# Binding an arginine-rich face of the ribonuclease P protein

An arginine projects from a short helix of the ribonuclease P protein component of Rhodobacterales, offering positive charge, hydrogen-bond donors and a long stem to lean against. It marks the site approached here by a three-helix minibinder of 72 residues. All structures and outcomes below are computed predictions, untested by experiment.

Target: MTPPGMGGASGMPERSEASPAVSSCLTVLSKRADFLLAARARRQSAPAFTLQARRREEAPGGGIRIGFTCSKKVGNAVARNRAKRRLREIARAELPQHGRPGWDYVLIGRPDATATRPFEALRADLRRALDRLHADAP

Starting binder: RRRLTPAEKREFARIYNRAAREYMRRFGGGDADEADAEFEALALDEDELETVEDFLRSFLFFLSIFAPALAQ

Computed backbone of the complex, before any changes:
């Protein structure tokens, strides 16, 4: 029986070796300004989305932040929410291990492809895009 | 605050979006679908505007980020 009210983990040994910020925190971007800043920074294209990323110089020690958007051309609100949900799912799967603390990422959905590409292919695309994006840092 | 008329909303959104499209034409992704998706991520919907201050805040911030790239 774990003591109540102490520490975040409260007797969760399986999580004792989590990397500091990368494994524990994905914060969702919501402000237009953050999306605009990401849009002028690095990008990587993938078959079913575009990945944008920027390092937060104003607060470099924070965790990973992730934003999701898609154009109205994806369809109605239901279609856009489906596309964003699929992008959120791959982000949750890949960013803790392949993203960097102190970085903002934005995933931009495309008509049809984001909603229809097989999930494991979409996931692998994100892993490759992250690898390429960060390999270009001289 | 002074509210924009529908005509003003359309004109202000058009101004903003012309600049955003020009950025994507010059500096966006390599294929048309990628450039279109990036433009759509920057596009301002006229329904997002209620007042002159909303437009000025959005456009001045956009210019502060992108103006050096758009100057050429």
């Amino acid at each position: 029986m774990t003591p109540p009210g102490m520490g975040g983990a409260s007797g969760m040994p399986e999580r004792s070796e989590a990397s500091p910020a990368v494994s524990s925190c994905l914060t969702v971007l919501s402000k237009r300004a953050d999306f605009l800043l990401a849009a002028r920074a690095r990008r990587q294209s993938a078959p079913a989305f575009t990945l944008q990323a920027r390092r937060r110089e104003e607060a470099p020690g924070g965790g990973i932040r992730i934003g999701f958007t898609c154009s109205k051309k994806v369809g109605n609100a239901v279609a856009r929410n489906r596309a964003k949900r699929r992008l959120r799912e791959i982000a949750r799967a890949e960013l803790p291990q392949h993203g960097r603390p102190g970085w903002d990422y934005v995933l931009i959905g495309r008509p049809d492809a984001t909603a229809t590409r097989p999930f494991e292919a979409l996931r692998a695309d994100l892993r490759r895009a992250l690898d390429r994006l960060h390999a270009d840092a001289p | 605050r002074r509210r924009l008329t529908p005509a003003e909303k359309r004109e202000f959104a058009r101004i903003y979006n012309r600049a955003a499209r020009e950025y994507m034409r010059r500096f966006g992704g390599g294929d048309a679908d990628e450039a279109d998706a990036e433009f759509e991520a920057l596009a301002l919907d006229e329904d997002e505007l209620e007042t002159v201050e909303d437009f000025l805040r959005s456009f001045l911030f956009f210019l502060s980020i992108f103006a050096p790239a758009l100057a050429q």

That arginine is target R32, which initially pairs with binder E48. Nearby, binder helix 3 covers target A33, L36 and L37, while helix 2 reaches target R43 and S71. Each candidate is compared with the parent, the best design so far. Edits always refer to the binder.

## The binder's loops and neighboring helices

Versus the parent, G28Y/I65Y is predicted to bind far worse. Loop residue G28 only grazes target R43, whereas I65 in helix 3 rests on target L36, L37 and R40. The candidate has no reliable pose; either tyrosine may be too bulky.

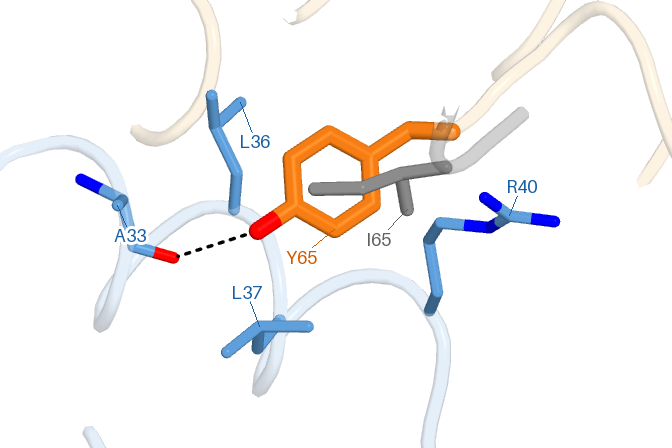
I65Y near target A33, L36, L37 and R40, with the old side chain gray, the new one orange and the target blue. Throughout, dashed lines are the polar contacts of just the one model drawn; only those that persist from model to model count as bonds in the text.

Probably, E40D/E48D leaves the modelled binder holding the target much less tightly. In the parent, E40 of helix 2 touches target S71, and loop residue E48 forms a salt bridge with target R32. Both edits keep the charge but shorten its reach, and no dependable pose results.

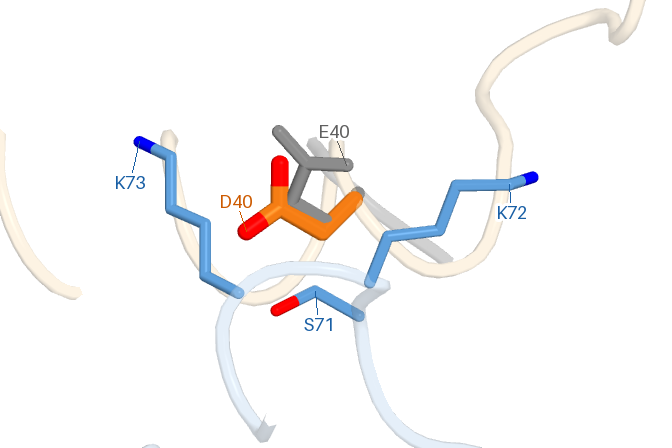
E40D, laid onto the parent's pose, beside target S71, K72 and K73.

With G28W/L44Y applied, predicted binding is greatly reduced, and the pose is again uncertain. Loop residue L44 normally lies against target R32. Tyrosine may crowd that arginine, or replacing G28 may strain a turn that needs glycine's flexibility.

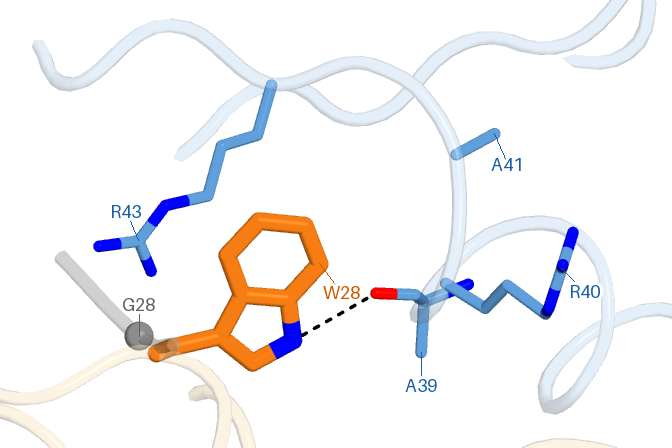
G28W near target A39, R40 and R43.

## Helix 2 and the target's K72 flank

It seems that A37L/S58D favors predicted binding, and it becomes the parent. In helix 2, A37 scarcely reaches the target, but leucine settles against target I108 and R110, plausibly filling spare room. Position 58 in helix 3 has no stable contact either way. Binder F27 and D36 lose their contacts with target R43 and K73, respectively.

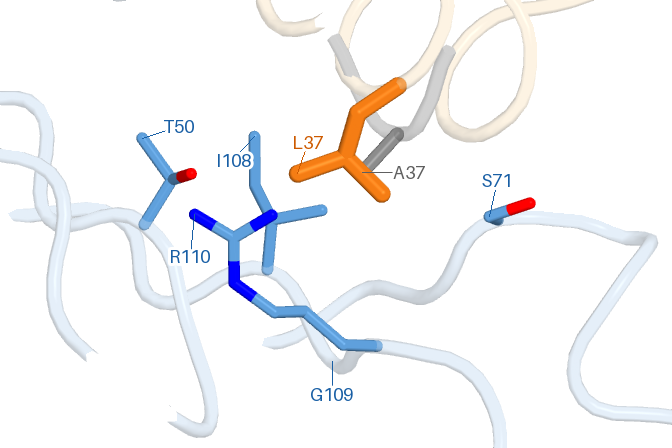
A37L among target S71, I108, G109 and R110.

Versus the parent, A20L/E40D is predicted to bind better and is carried forward. Binder E40 merely lies against target S71 and K73, while the shorter aspartate hydrogen-bonds to S71. In helix 1, L20 brushes target L36, which alanine did not steadily reach. The earlier setback with E40D may therefore stem from E48D, although the parents differ.

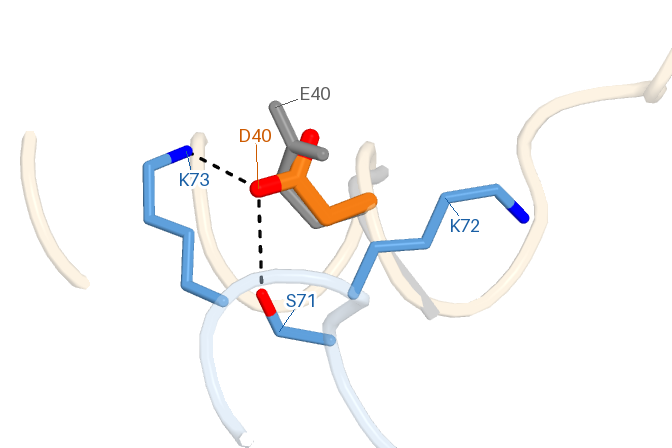
E40D beside target S71, K72 and K73.

Probably, D45E/F62L gives tighter modelled binding, and both edits are kept. Loop residue D45 hardly meets target K72, whereas the longer glutamate forms a salt bridge with it. In helix 3, L62 preserves the phenylalanine's contact with target L36. Binder Y16 and Y23 gain contacts with target R32 and L36, and binder L37 shifts from target I108 and R110 to P111, so the benefit may be distributed.

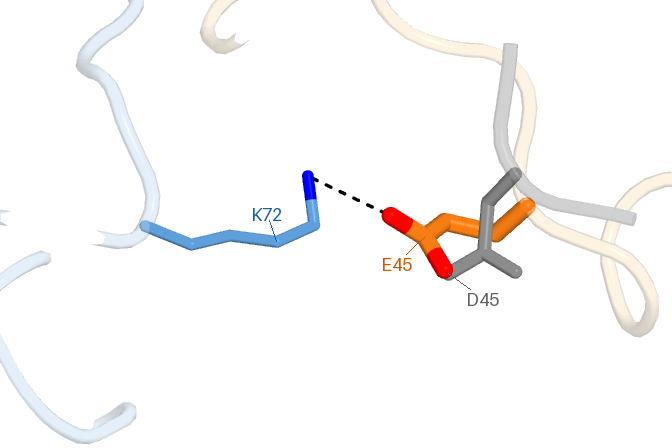
D45E beside target K72.

With Y23F/D40L applied, predicted binding falls sharply, leaving no trustworthy pose. In the parent, Y23 of helix 1 hydrogen-bonds to the backbone of target L36, and D40 bonds to target S71 and the K72 backbone. Both replacements remove side-chain oxygens, suggesting that nonpolar contact alone is insufficient at one or both positions.

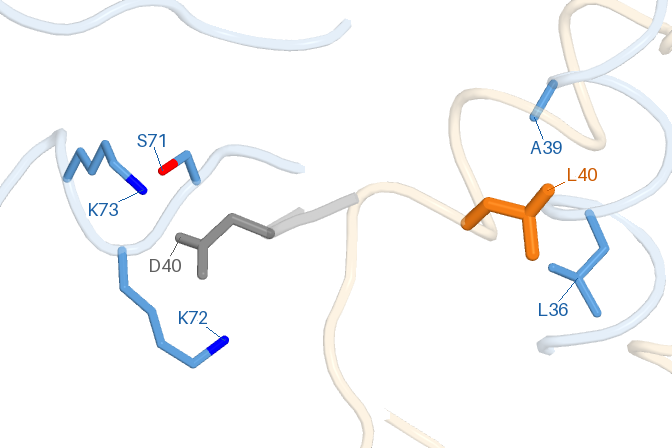
D40L, laid onto the parent's pose, near target S71, K72 and K73.

## Helix 3 and the target's leucines

It seems that F61L/L62Q is unfavorable to predicted binding. Binder F61 spans target A33, L36 and L37, but leucine reaches only A33. Binder Q62 touches target R32 and L36, placing a polar amide against a hydrophobic side chain. Either change could be costly.

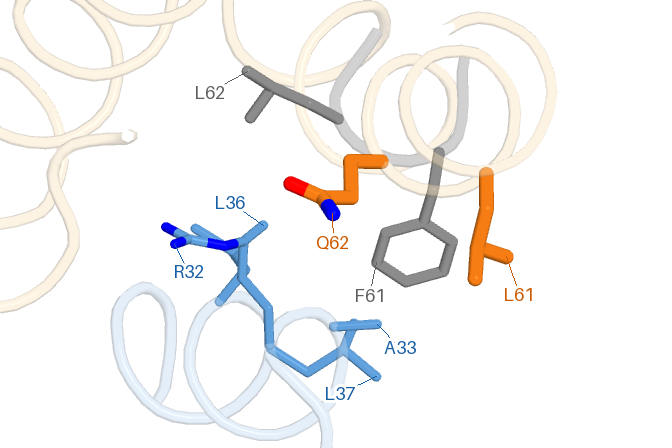
F61L/L62Q facing target R32, A33, L36 and L37.

Versus the parent, E50D/F61K/P68A is predicted to bind better and takes its place. Binder K61 also reaches only target A33, so the ring looks dispensable, casting suspicion on L62Q in the previous candidate. Positions 50 and 68 make no lasting contact, but binder I65 gains target A33 and binder A69 gains target R40. Removing proline may let helix 3 sit more regularly.

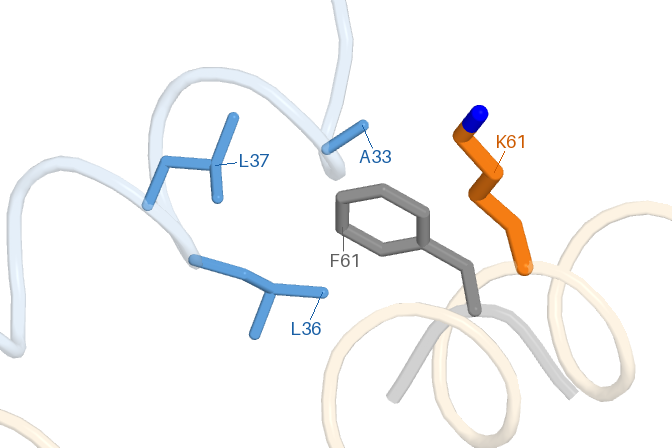
F61K near target A33, L36 and L37.

Probably, A41V/L62K leaves modelled binding much weaker, and no convincing pose emerges. In helix 2, A41 fits against target T69 and C70, with a backbone hydrogen bond to T69. Branched valine may obstruct this close approach, while K62 would bring charge beside target L36.

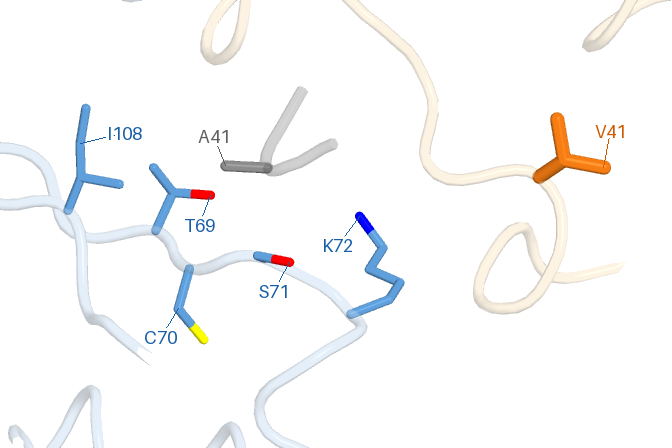
A41V, laid onto the parent's pose, near target T69, C70 and I108.

## Helix 2 against the target's strands

With G29D/E38L/A69L applied, predicted binding is greatly reduced. In helix 2, E38 forms a salt bridge with target R43, hydrogen-bonds to Q52 and touches I108. Leucine retains only the I108 contact, a likely source of the loss. Loop residue D29 now leans on target R43 and binder L69 still meets target R40, but binder I65 loses its backbone bond to R40.

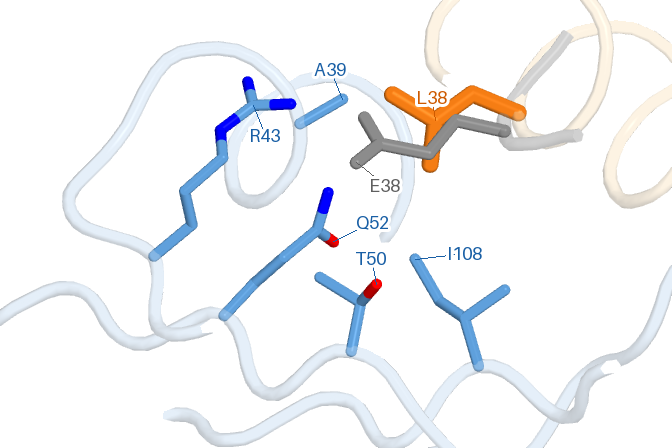
E38L among target R43, Q52 and I108.

It seems that G28A/E34A/A41W is highly unfavorable to predicted binding, with no credible pose. In helix 2, E34A removes the carboxylate that engages target S45 and R110. Tryptophan probably overfills the space beside target T69, and the loop again loses G28. Their effects cannot be separated.

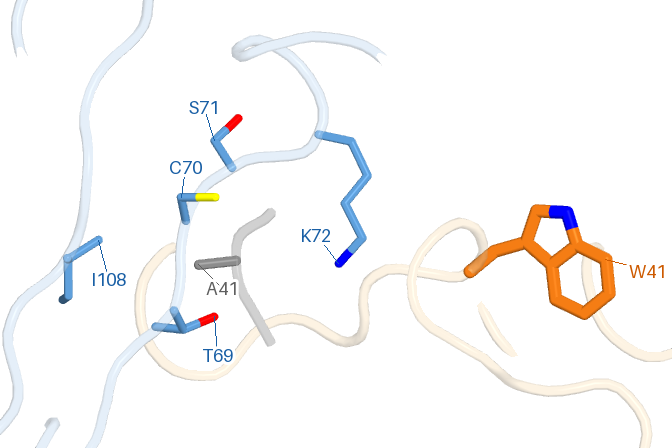
A41W, laid onto the parent's pose, near target T69, C70 and I108.

Versus the parent, L37A/D40E/A41V is predicted to bind far worse. Binder A37 gives up target P111, E40 keeps a bond to the target K72 backbone but loses S71, and V41 touches target T69 without the backbone bond. Together these changes suggest that helix 2 sits less snugly.

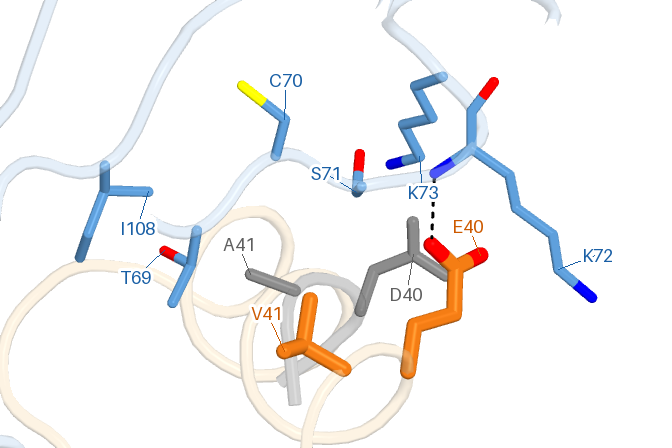
D40E/A41V along target T69, C70, S71 and K72.

Probably, G29M/E38D makes modelled binding much weaker. Binder M29 rests on target R43, while D38 abandons the glutamate's partners, target R43, Q52 and I108, for C70. Binder D40 and A41 also lose backbone bonds. Position 38 appears to need length as well as charge.

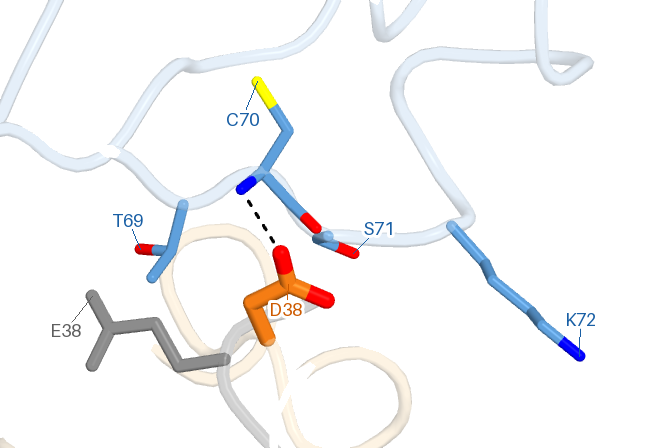
E38D near target T69, C70 and S71, with the old binder laid onto the new pose.

With G30D/L37A applied, predicted binding is reduced. Loop position 30 loses its faint contact with target R43, and binder A37 only skims target S71 instead of meeting P111. Binder A41 loses its bond to target T69, consistent with the leucine helping to seat helix 2.

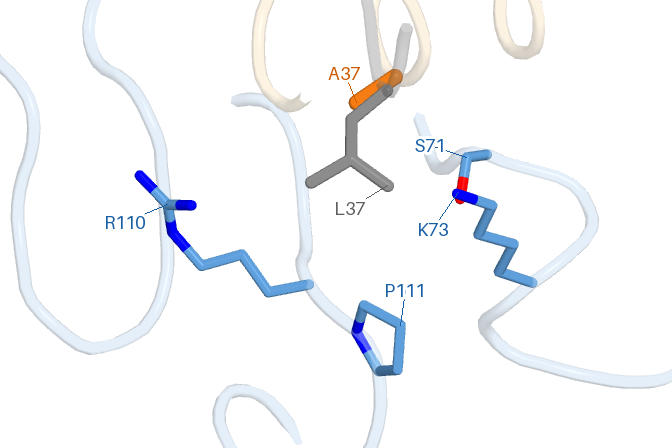
L37A near target S71, R110 and P111.

## From the target's R32 helix to T69

It seems that L42E/E48A strongly disfavors predicted binding, and the pose becomes unreliable. At the end of helix 2, L42 lies against target F35 and hydrogen-bonds through its backbone to R32. Glutamate would put charge against the aromatic ring, while A48 cannot form the salt bridge to target R32.

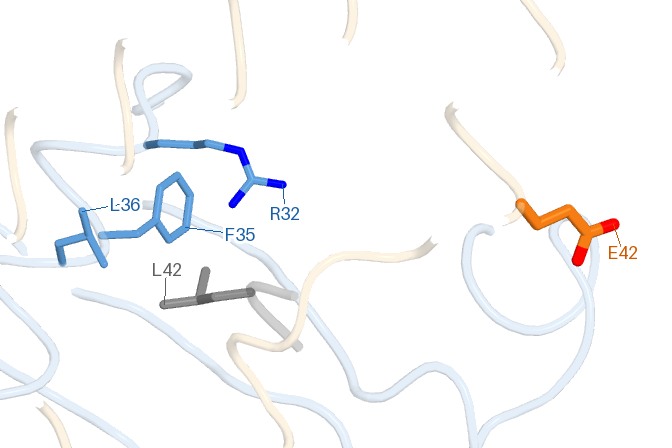
L42E, laid onto the parent's pose, near target R32, F35 and L36.

Versus the parent, G29P/L42Y is predicted to bind worse. Binder Y42 keeps the leucine's contacts, adds hydrogen bonds to target Q52 and the F35 backbone, and reaches target L36, A39, T69 and I108. Binder P29 meets target R43, while binder A41 stops resting on T69. The richer contacts do not explain the decline; proline may strain the loop.

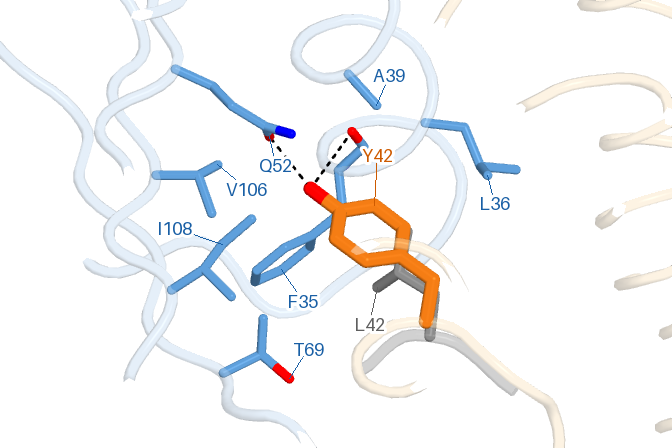
L42Y among target F35, L36, Q52, T69 and I108.

Probably, A43R/I65R leaves the modelled binder less tightly attached. Loop position 43 remains marginal to target R32 and K72. Binder R65 still covers target A33, L36 and L37, but trades the bond to R40 for one to the A33 backbone, and binder E34 loses target S45. Added positive charge may be unwelcome on this basic surface.

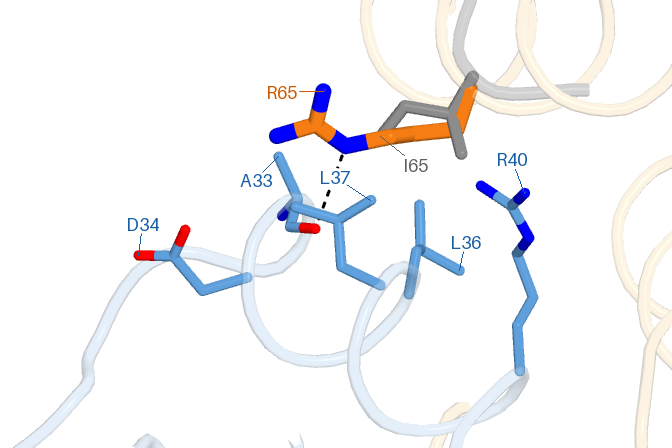
I65R facing target A33, L36, L37 and R40.

With L20F/E38K/A41E applied, predicted binding drops steeply. Binder F20 makes fuller contact with target L36, and binder E41 forms salt bridges with target R80 and K84. However, binder K38 loses target R43, Q52 and I108, and binder D40 loses a backbone bond to K72. Reversing the charge beside R43 plausibly outweighs the gains.

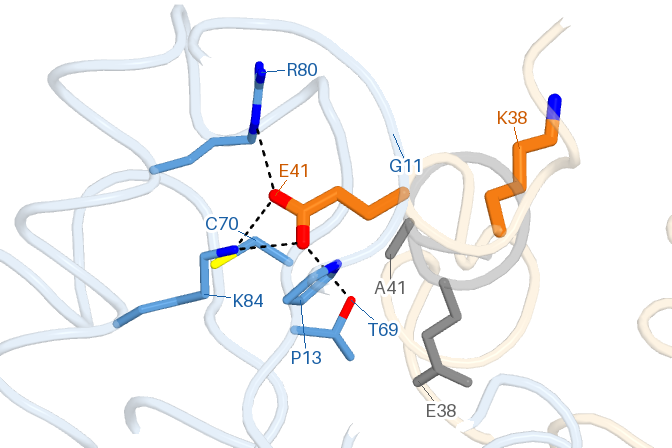
E38K/A41E near target T69, C70, R80 and K84, with the old binder laid onto the new pose.

## The whole interface

The best design carries A20L, A37L, E40D, D45E, E50D, S58D, F61K, F62L and P68A. It is predicted to bind far better than the starting binder, with a confidently modelled interface.

Final binder: RRRLTPAEKREFARIYNRALREYMRRFGGGDADEADLEFDALALEEDELDTVEDFLRDFLKLLSIFAAALAQ

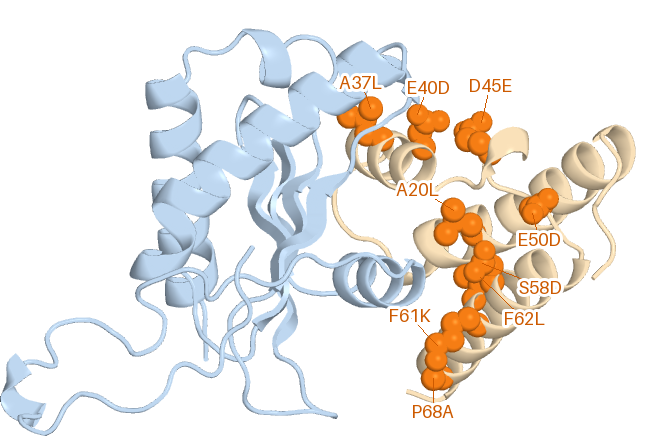
The final complex, with the target pale blue, the binder pale orange and side chains changed from the start as orange spheres.

Because edits came in groups, individual preferences remain inferences. The predictions favor acidic binder residues of suitable reach: E38 for target R43 and Q52, E48 for R32, E34 for S45 and R110, E45 near K72, and the shorter D40 for S71 and the K72 backbone.

Between these, they favor a small binder A41 against target T69, leucines at 37 and 42 against target P111 and F35, and binder Y23, L62 and I65 over target L36. Position 61 tolerates lysine. They disfavor shortening or neutralizing binder E38 and E48, enlarging A41, placing polar or charged groups at 62 and 65, and replacing the glycines at 28 to 30, even when a replacement adds contacts.